# Fitting an antibody to the loops of an Achromobacter protein

The surface this binder covers is made mostly of loops, with exposed backbone, leucine and tyrosine side chains, and a cluster of aspartates. It belongs to a carboxypeptidase regulatory-like domain-containing protein from Achromobacter.

Target sequence: MRAALLAAPLLLGGCIPYPAYKTLQPQARATVVDEQSRPLADARVILITSSYPYGRERWRDARRSGEEGVASFENHSEWRAESLMIHGRTIFFWNWCVEKPGYATYRTLLTSSDDFDARPTITLTPGSSQTCDDPGASKDRPPKP

The binder is an antibody Fv with a heavy chain (HC) and a light chain (LC).

Starting design: VH: EVQLVESGGGLVQPGGSLRLSCAASGFSVSGNTVSWVRQAPGKGLEWVATISGSKGDTYYLDSVKGRFTISRDSSKNTLYLQMNSLRAEDTAVYYCAPLSYTSFHYWGQGTLVTVSS VL: DIQMTQSPSSLSASVGDRVTITCKASQNIITKVAWYQQKPGKAPKTLIYLISSLHTGVPSRFSGSGSGTDFTLTISSLQPEDFATYFCLQTKSYPYTFGQGTKVEIK

Backbone model:
Amino acid sequence: MRAALLAAPLLLGGCIPYPAYKTLQPQARATVVDEQSRPLADARVILITSSYPYGRERWRDARRSGEEGVASFENHSEWRAESLMIHGRTIFFWNWCVEKPGYATYRTLLTSSDDFDARPTITLTPGSSQTCDDPGASKDRPPKP
Amino acid sequence: EVQLVESGGGLVQPGGSLRLSCAASGFSVSGNTVSWVRQAPGKGLEWVATISGSKGDTYYLDSVKGRFTISRDSSKNTLYLQMNSLRAEDTAVYYCAPLSYTSFHYWGQGTLVTVSS
Amino acid sequence: DIQMTQSPSSLSASVGDRVTITCKASQNIITKVAWYQQKPGKAPKTLIYLISSLHTGVPSRFSGSGSGTDFTLTISSLQPEDFATYFCLQTKSYPYTFGQGTKVEIK
């Protein structure tokens, strides 16, 4: 007599996938201005998507600000299979990086979506511009339209 | 590449004032939530104040509310803590650290504030 | 205010031992807990955030677990460089509060 079948439910309880609707990129709108609140055109505005816990899903979406200083980003959401286990879910979070020659580069370093401002007014200060490009970026799935 | 450098600590008498500075590089203080956390000598960590995100809402530990003011200057990329009406129990090393969700991922080296007669 | 109660306050263990530190919140903090390591004269370092997520560069011998009010930091095989004081932090609500700390001593 072997009771080996009683262990199987414990192994499957956290691994059963369920559909979840996940936002990979939020609808967002940055307004880029100088220190006098005048709009700055032709700033490179980058919305960076990152993921937790494994960090494998990372991509960026870039726009140039228009004459009103505005750069707009569309929502990208999709259905995914996820698990109730703590590491079976993907948590997305977002960051801004804004560069323009003659201005110090603006960047955030958030690690959660709770603090993300989807509609920021970003003031650039005079200074040395540094690239928003990440030389160590892993392969990421690009945003879907 | 993220760096935080605190300064402005020192010896001050009770009732005195100090302004702490935290010069940041590698991120923008005006676009992030940044906090002051203190540690009395030989004691644990205590959160003191936070200025949040691009909106700039401020939050304070009850025992410092009304005496301390957190602020920032985006042109200098610097966080400040104005400390007035200092008391002996404010003696601590003061750290500045950006906060995200559940963690202070980067810390400065700290600046010591000593309040004694 | 949410109190974070760590236990033990200190412990002694040998290199290679499994070390467990617990933190109990006075209210449900969902997943909003982090763990820090601090060595004498140094600023704290993030080990774990969101219950169980390793911060970049943290060795895999560190792990976190728990839910709701009861949380655990585990060091699976203690190394000499793990001499430190460990703190939990809740960020569910202001004021943010740390546990009182756990000093880990070797031998």
């Amino acid at each position: 007599m072997r009771a080996a079948l009683l262990a199987a439910p414990l192994l499957l309880g956290g691994c059963i996938p369920y559909p979840a609707y996940k936002t990979l990129q939020p609808q967002a709108r940055a307004t880029v201005v100088d220190e006098q609140s005048r709009p700055l055109a032709d700033a490179r505005v980058i919305l960076i998507t990152s993921s937790y816990p494994y960090g494998r899903e990372r991509w960026r979406d870039a726009r140039r600000s228009g004459e009103e200083g505005v750069a707009s980003f569309e929502n990208h959401s999709e259905w995914r299979a996820e698990s109730l286990m703590i590491h079976g879910r993907t948590i997305f979070f977002w960051n801004w990086c804004v560069e323009k020659p003659g201005y110090a580069t603006y960047r955030t370093l958030l690690t959660s979506s709770d603090d993300f401002d989807a509609r920021p007014t970003i003031t650039l200060t005079p200074g040395s511009s540094q690239t928003c490009d990440d030389p160590g970026a892993s392969k990421d799935r690009p945003p879907k339209p | 590449e993220v760096q935080l450098v605190e300064s402005g600590g020192g010896l001050v008498q009770p009732g005195g004032s100090l302004r702490l500075s935290c010069a940041a590089s590698g991120f923008s203080v005006s676009g992030n939530t940044v906090s002051w956390v203190r540690q009395a000598p030989g004691k644990g960590l205590e959160w003191v104040a936070t200025i949040s995100g691009s909106k700039g809402d401020t939050y304070y530990l009850d025992s410092v509310k009304g005496r301390f003011t957190i602020s920032r200057d985006s042109s200098k990329n610097t966080l400040y803590l104005q400390m007035n009406s200092l008391r002996a129990e404010d003696t601590a090393v003061y750290y500045c650290a950006p906060l995200s969700y559940t963690s202070f991922h980067y810390w400065g080296q700290g600046t010591l504030v000593t309040v004694s007669s | 205010d949410i109190q974070m109660t760590q236990s033990p306050s200190s412990l002694s263990a040998s290199v290679g031992d499994r070390v467990t530190i617990t933190c109990k919140a006075s209210q449900n903090i969902i997943t909003k807990v982090a763990w820090y390591q601090q060595k004498p004269g140094k600023a704290p370092k993030t080990l774990i955030y969101l219950i169980s997520s390793l911060h970049t560069g943290v060795p895999s011998r560190f792990s976190g677990s728990g839910s709701g009010t009861d949380f655990t930091l585990t060091i699976s095989s203690l190394q000499p460089e793990d001499f430190a004081t460990y703190f939990c932090l809740q960020t569910k609500s202001y004021p943010y509060t740390f546990g009182q700390g756990t000093k880990v001593e070797i031998k």

All structures and binding outcomes here are computed predictions, with no experiments behind them. Binder residues are marked HC or LC and numbered sequentially along each chain; unmarked residues are the target's. Each round mutates the baseline, the best design so far.

## Round 1: HC Phe27 to Tyr, HC Gly31 to Gln

In CDR-H1, HC Phe27 rests against Leu109, while HC Gly31 grazes Tyr106 and Thr108. Do tyrosine and glutamine here improve binding?

No, predicted binding is far worse, and no reliable pose emerges. Both mutations add bulk, which may crowd the loop, but their effects cannot be separated.

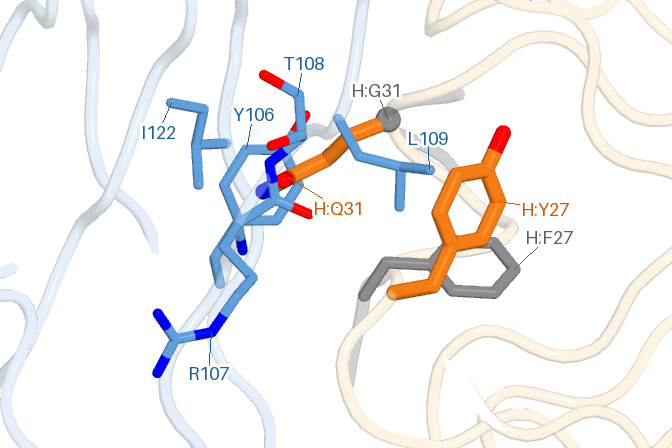
HC Phe27 to Tyr and HC Gly31 to Gln, overlaid on the earlier pose, with old side chains gray, new ones orange and target residues, including Tyr106 and Leu109, blue. The close-ups each come from a single predicted structure, whose polar contacts are dashed; the text goes by what most predictions agree on, which may be fewer bonds.

## Round 2: HC Ser28 to Asn, HC Ser100 to Arg

HC Ser28 lies against Tyr106 and hydrogen-bonds to the Arg107 backbone through both its backbone and its hydroxyl. HC Ser100, in CDR-H3, touches and hydrogen-bonds to Thr111. What is the effect of replacing both?

Strongly negative, by prediction. The binder can no longer be placed with confidence, perhaps because longer side chains cannot reproduce serine's short-reach hydrogen bonds.

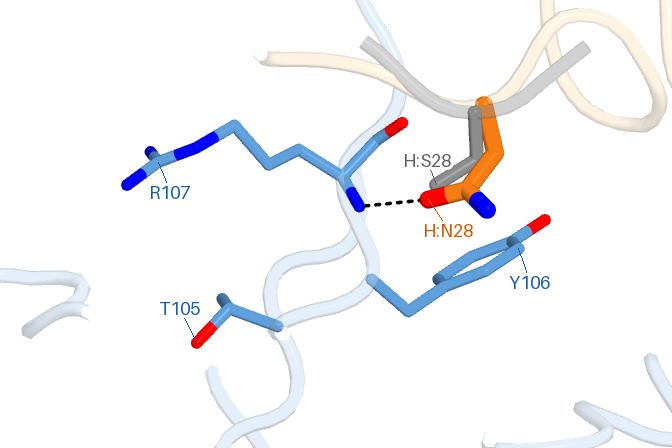
HC Ser28 to Asn beside Thr105, Tyr106 and Arg107.

## Round 3: HC Thr102 to Gln, LC Tyr49 to Gln

HC Thr102, in CDR-H3, has no lasting contact, while framework residue LC Tyr49 leans on Tyr52. Would two glutamines give a better binder?

Yes, a better one is predicted, and it becomes the baseline. HC Gln102 hydrogen-bonds to Ser50, and LC Gln49 leaves Tyr52 to brush Thr111. Added polar reach may outweigh the lost aromatic contact, though either mutation could be responsible.

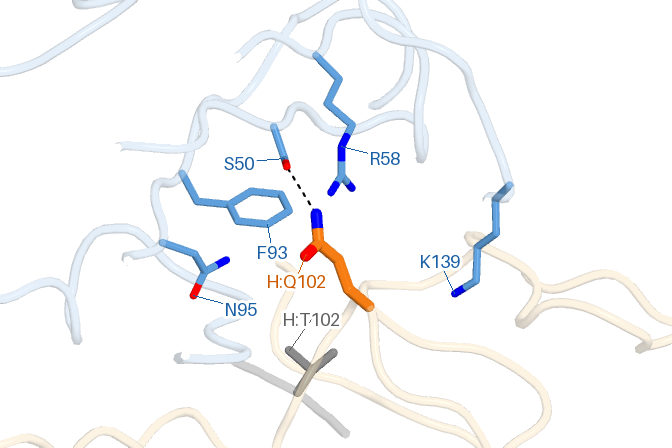
HC Thr102 to Gln near Ser50 and Arg58, with the old binder overlaid on the new pose.

## Round 4: HC Ser100 to Lys

In this baseline, HC Ser100 sits against Leu109 and hydrogen-bonds to its backbone. Does lysine raise, lower or preserve binding?

It sharply lowers modelled binding. The lysine meets Thr111 and forms a salt bridge with Asp140, the pose shifts, and HC Tyr101 engages Asp140 and Arg141. A long, positive side chain probably fits the original arrangement poorly, consistent with the arginine result.

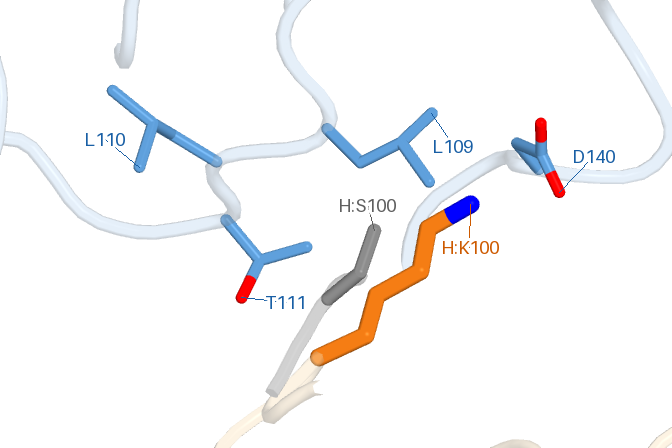
HC Ser100 to Lys with Leu109, Leu110, Thr111 and Asp140.

## Round 5: HC Ser28 to Leu, LC Leu50 to Tyr

HC Ser28 contacts Tyr106 and bonds to the Arg107 backbone, while LC Leu50, in CDR-L2, presses on Tyr52. Is the binder worse after these mutations?

Yes, it is predicted to be much worse, with no dependable pose. Leucine lacks the hydroxyl that bonds to Arg107, and tyrosine may be too large for the LC site.

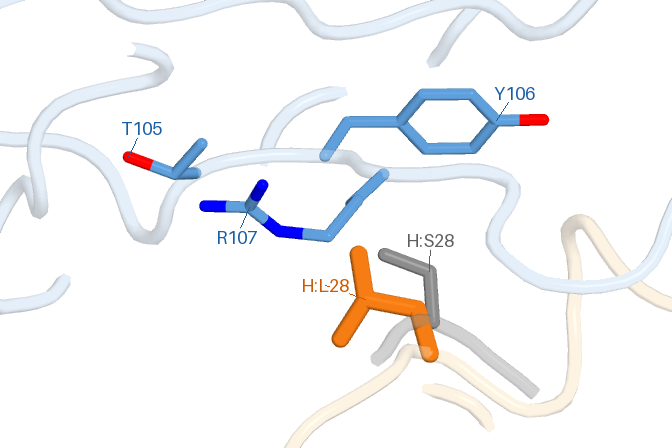
HC Ser28 to Leu beside Thr105, Tyr106 and Arg107.

## Round 6: HC Ser100 to Pro

HC Ser100 still touches Leu109 and bonds to its backbone. How does proline rate as a replacement?

Most likely beneficial, according to the prediction, and it is carried forward. Proline only skims Asp115, so its contacts do not explain the gain. Its compact ring may hold CDR-H3 in a useful shape without demanding the room that lysine or arginine needs.

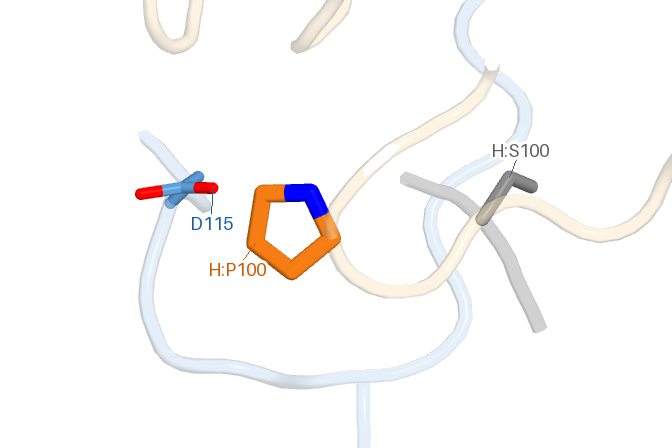
HC Ser100 to Pro near Asp115, with the old binder overlaid on the new pose.

## Round 7: HC Phe27 to Tyr, LC Ser53 to Arg

HC Phe27 rests on Leu109, and LC Ser53, in CDR-L2, just reaches Tyr52. Do tyrosine and arginine make binding stronger?

No, it is computed to weaken. HC Tyr27 keeps the Leu109 contact, and LC Arg53 settles against Tyr52, but LC Leu50 loses its hold there. That exchange may be a poor one, or the added hydroxyl may suit Leu109 badly.

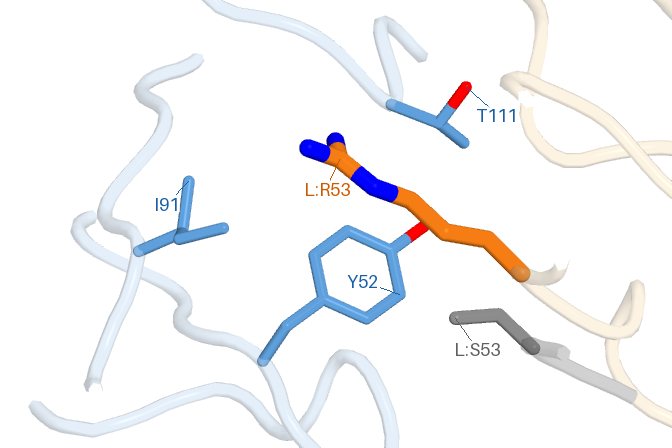
LC Ser53 to Arg with Tyr52, Ile91 and Thr111.

## Round 8: LC Leu50 to Ile, LC Ile51 to Glu

LC Leu50 lies against Tyr52, while its neighbour LC Ile51 makes faint contact with Ile86. What effect does this pair have?

A positive one on predicted binding, so both join the baseline. LC Ile50 contacts Tyr52 and Thr111 together, while LC Glu51 has no stable partner. Isoleucine branches closer to the backbone and may fill this space better, although neither mutation is tested alone.

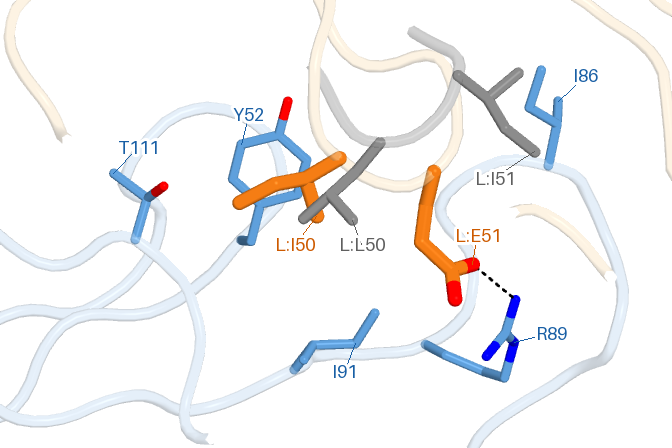
LC Leu50 to Ile and LC Ile51 to Glu with Tyr52, Ile86 and Thr111.

## Round 9: HC Ser30 to Asp, HC Tyr101 to Phe

HC Ser30, in CDR-H1, grazes Tyr106. HC Tyr101, in CDR-H3, shares a backbone hydrogen bond with Thr111 and rests on Ser112. Would ordering this variant deliver a better binder?

No, a worse one is expected. HC Asp30 still grazes Tyr106, and HC Ser54 gains packing against Asp117. However, HC Phe101 moves onto Leu109, while HC Ser103 loses its hydrogen bonds there and HC Phe104 its packing. This CDR-H3 rearrangement is the likely cost.

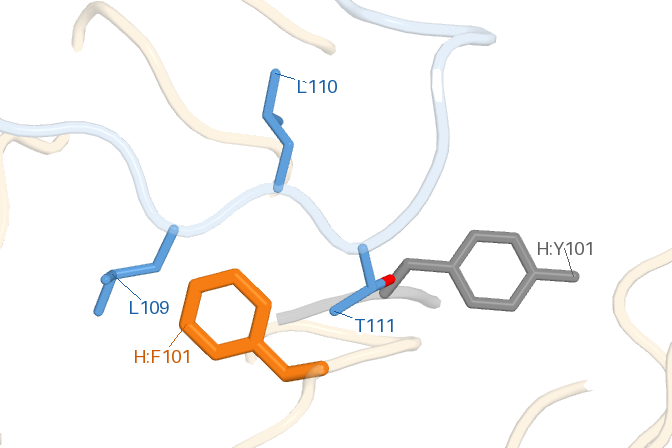
HC Tyr101 to Phe near Leu109, Leu110 and Thr111, with the old binder overlaid on the new pose.

## Round 10: HC Gly26 to Thr

HC Gly26, in CDR-H1, lightly touches Arg107 and Leu109. Does binding rise, fall or hold with threonine?

Predicted binding falls, even though the residue's backbone now hydrogen-bonds to Arg107. The contacts leave this unexplained; the loop may need a backbone shape that glycine adopts more easily.

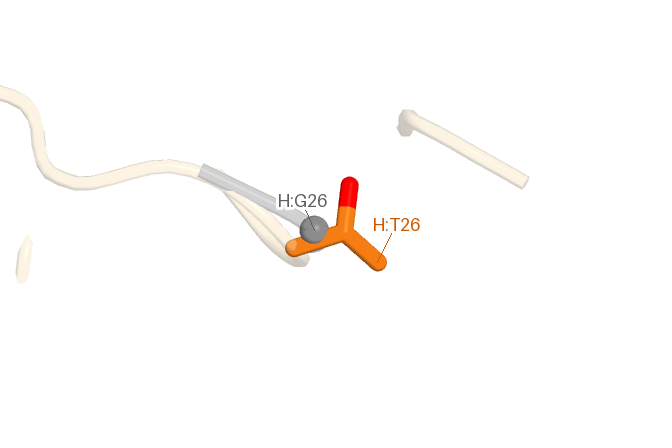
HC Gly26 to Thr, with no target residue near enough to draw.

## Round 11: HC Ser54 to Gly

HC Ser54, in CDR-H2, hydrogen-bonds to Asp117. Is the binder worse with glycine?

Yes, modelled binding is worse, and only a glancing contact with Asp117 remains. A hydroxyl is a good donor to a carboxylate, and this single mutation suggests that the bond matters.

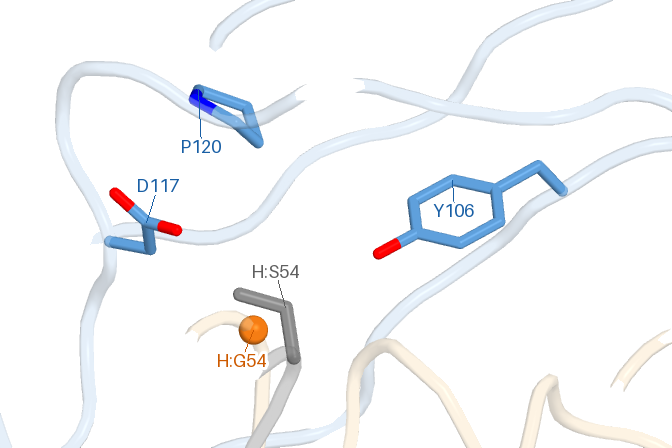
HC Ser54 to Gly with Tyr106, Asp117 and Pro120.

## Round 12: HC Phe27 to Trp, HC Gly31 to Val

HC Phe27 covers Leu109, and HC Gly31 brushes Tyr106 and Thr108. How do tryptophan and valine rate here?

Most likely very harmful: predicted binding drops steeply, and the pose becomes uncertain. As in round 1, enlarging both residues may keep CDR-H1 from approaching the target backbone.

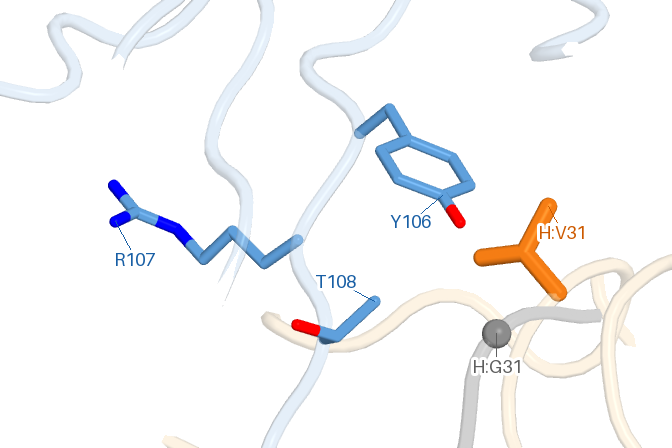
HC Gly31 to Val beside Tyr106, Arg107 and Thr108.

## Round 13: HC Gly53 to Ile, HC Tyr101 to Phe

HC Gly53, in CDR-H2, skims Asp115, while HC Tyr101 engages Thr111 and Ser112. Do more hydrophobic residues help?

No, computed binding is worse. HC Ile53 presses on Asp115, HC Phe101 only brushes Leu110 and Thr111, and the pose shifts. Hydrogen bonds from HC Thr33 to Asp115 and HC Ser54 to Asp117 disappear. Nonpolar bulk probably suits this acidic patch poorly, though the phenylalanine may share the blame.

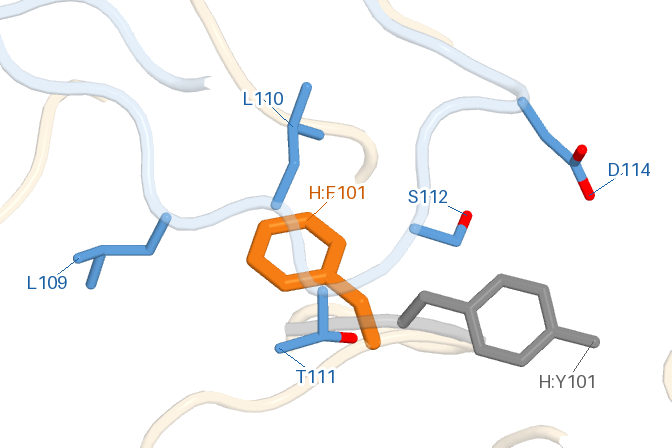
HC Tyr101 to Phe with Leu110, Thr111 and Ser112.

## Round 14: HC Gly26 to Ser, HC Phe104 to Tyr

HC Gly26 grazes Arg107 and Leu109, and HC Phe104, in CDR-H3, sits against Leu109. What is the effect of adding a hydroxyl-bearing residue at each?

Negative, in the prediction. Both keep their contacts, and others appear: HC Lys55 with Asp117, HC Tyr101 with Thr111, and LC Glu51 with Tyr52. These do not account for the decline. Losing glycine may matter, as round 10 suggests, as may extra polarity beside Leu109.

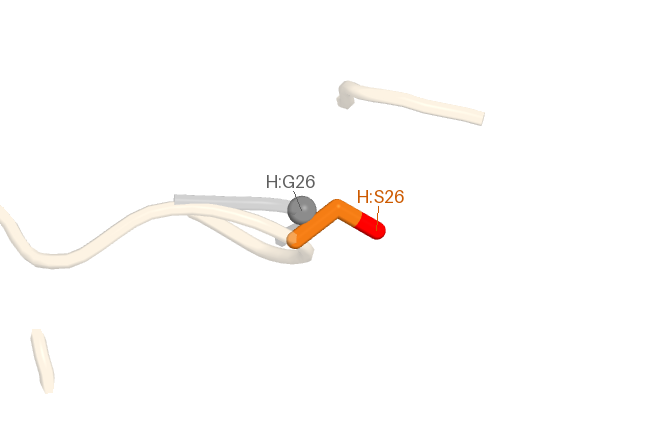
HC Gly26 to Ser, with no target residue within drawing range.

## Round 15: HC Gly31 to Asn, HC Tyr101 to Pro

HC Gly31 lightly contacts Tyr106 and Thr108, while HC Tyr101 pairs with the Thr111 backbone and touches Ser112. Would this variant be an upgrade?

No, it is predicted to bind far worse and finds no convincing pose. Proline restricts the backbone and lacks an amide hydrogen, which could disrupt the Thr111 pairing. Asparagine may also crowd the glycine site.

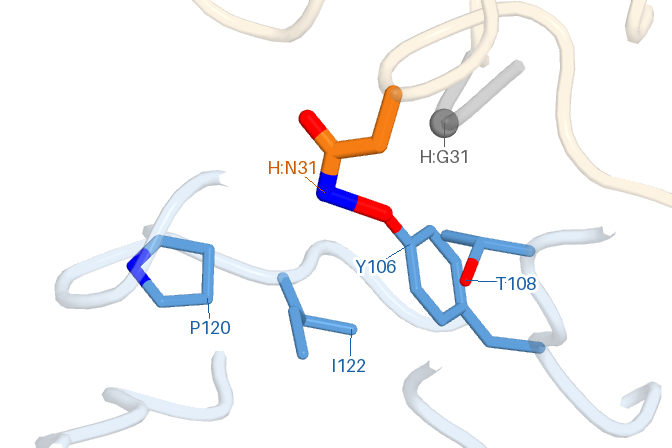
HC Gly31 to Asn among Tyr106, Thr108, Pro120 and Ile122.

## Round 16: HC Tyr101 to Ser, HC Gln102 to Met

HC Tyr101 holds Thr111 and Ser112, while HC Gln102 by now only skims Leu109, Leu110 and Thr111. Do serine and methionine raise, lower or preserve binding?

They roughly preserve predicted binding, and the baseline stays. HC Ser101 nestles against Thr111 and HC Met102 against Leu109, so new packing may offset the tyrosine's lost contacts.

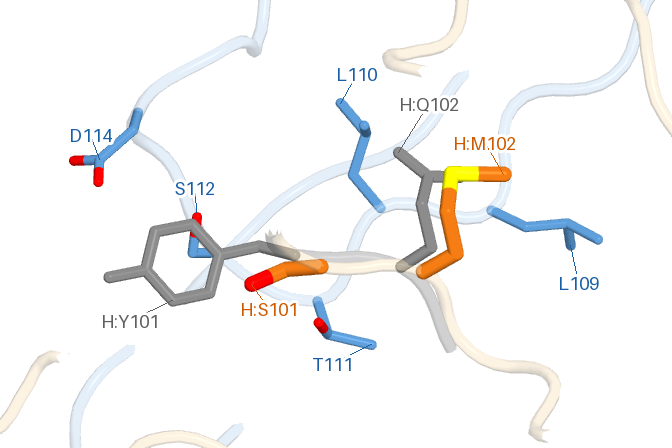
HC Tyr101 to Ser and HC Gln102 to Met with Leu109, Thr111 and Ser112.

## The resulting design

The best design comes from round 8 and is predicted to bind far better than the start, with a confidently modelled interface. It carries HC Ser100 to Pro, HC Thr102 to Gln, LC Tyr49 to Gln, LC Leu50 to Ile and LC Ile51 to Glu.

Final sequence: VH: EVQLVESGGGLVQPGGSLRLSCAASGFSVSGNTVSWVRQAPGKGLEWVATISGSKGDTYYLDSVKGRFTISRDSSKNTLYLQMNSLRAEDTAVYYCAPLPYQSFHYWGQGTLVTVSS VL: DIQMTQSPSSLSASVGDRVTITCKASQNIITKVAWYQQKPGKAPKTLIQIESSLHTGVPSRFSGSGSGTDFTLTISSLQPEDFATYFCLQTKSYPYTFGQGTKVEIK

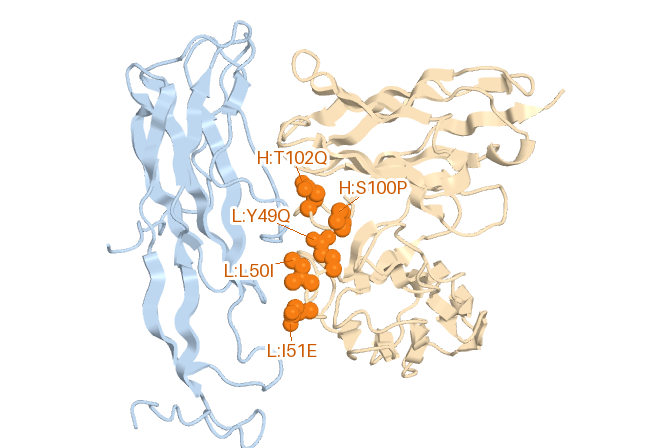
The whole final complex, with the target pale blue, the binder pale orange and the mutated side chains as orange spheres.

## What does this target want from a binder?

The predictions favor hydrogen bonds along the target's exposed backbone: HC Ser28 to Arg107, HC Asn32 to Arg107 and Leu109, HC Ser103 to Leu109, and HC Tyr101 to Thr111. Around these they favor nonpolar packing, with HC Phe27 and HC Phe104 on Leu109 and LC Ile50 against Tyr52 and Thr111. LC Gln49 adds a hydrogen bond to Thr111.

At the aspartates, they favor small hydroxyl side chains, with HC Thr33 and HC Ser52 bonding to Asp115 and HC Ser54 to Asp117, plus a salt bridge from LC Lys32 to Asp114. Proline at HC 100 and glycine at HC 26 are preferred, probably for loop shape.

They disfavor long, positive residues at HC 100. On the evidence of paired mutations only, they also disfavor larger residues at HC 27, 28, 31 and 53, and phenylalanine or proline at HC 101. In these models, new contacts often fail to pay when they displace the existing ones.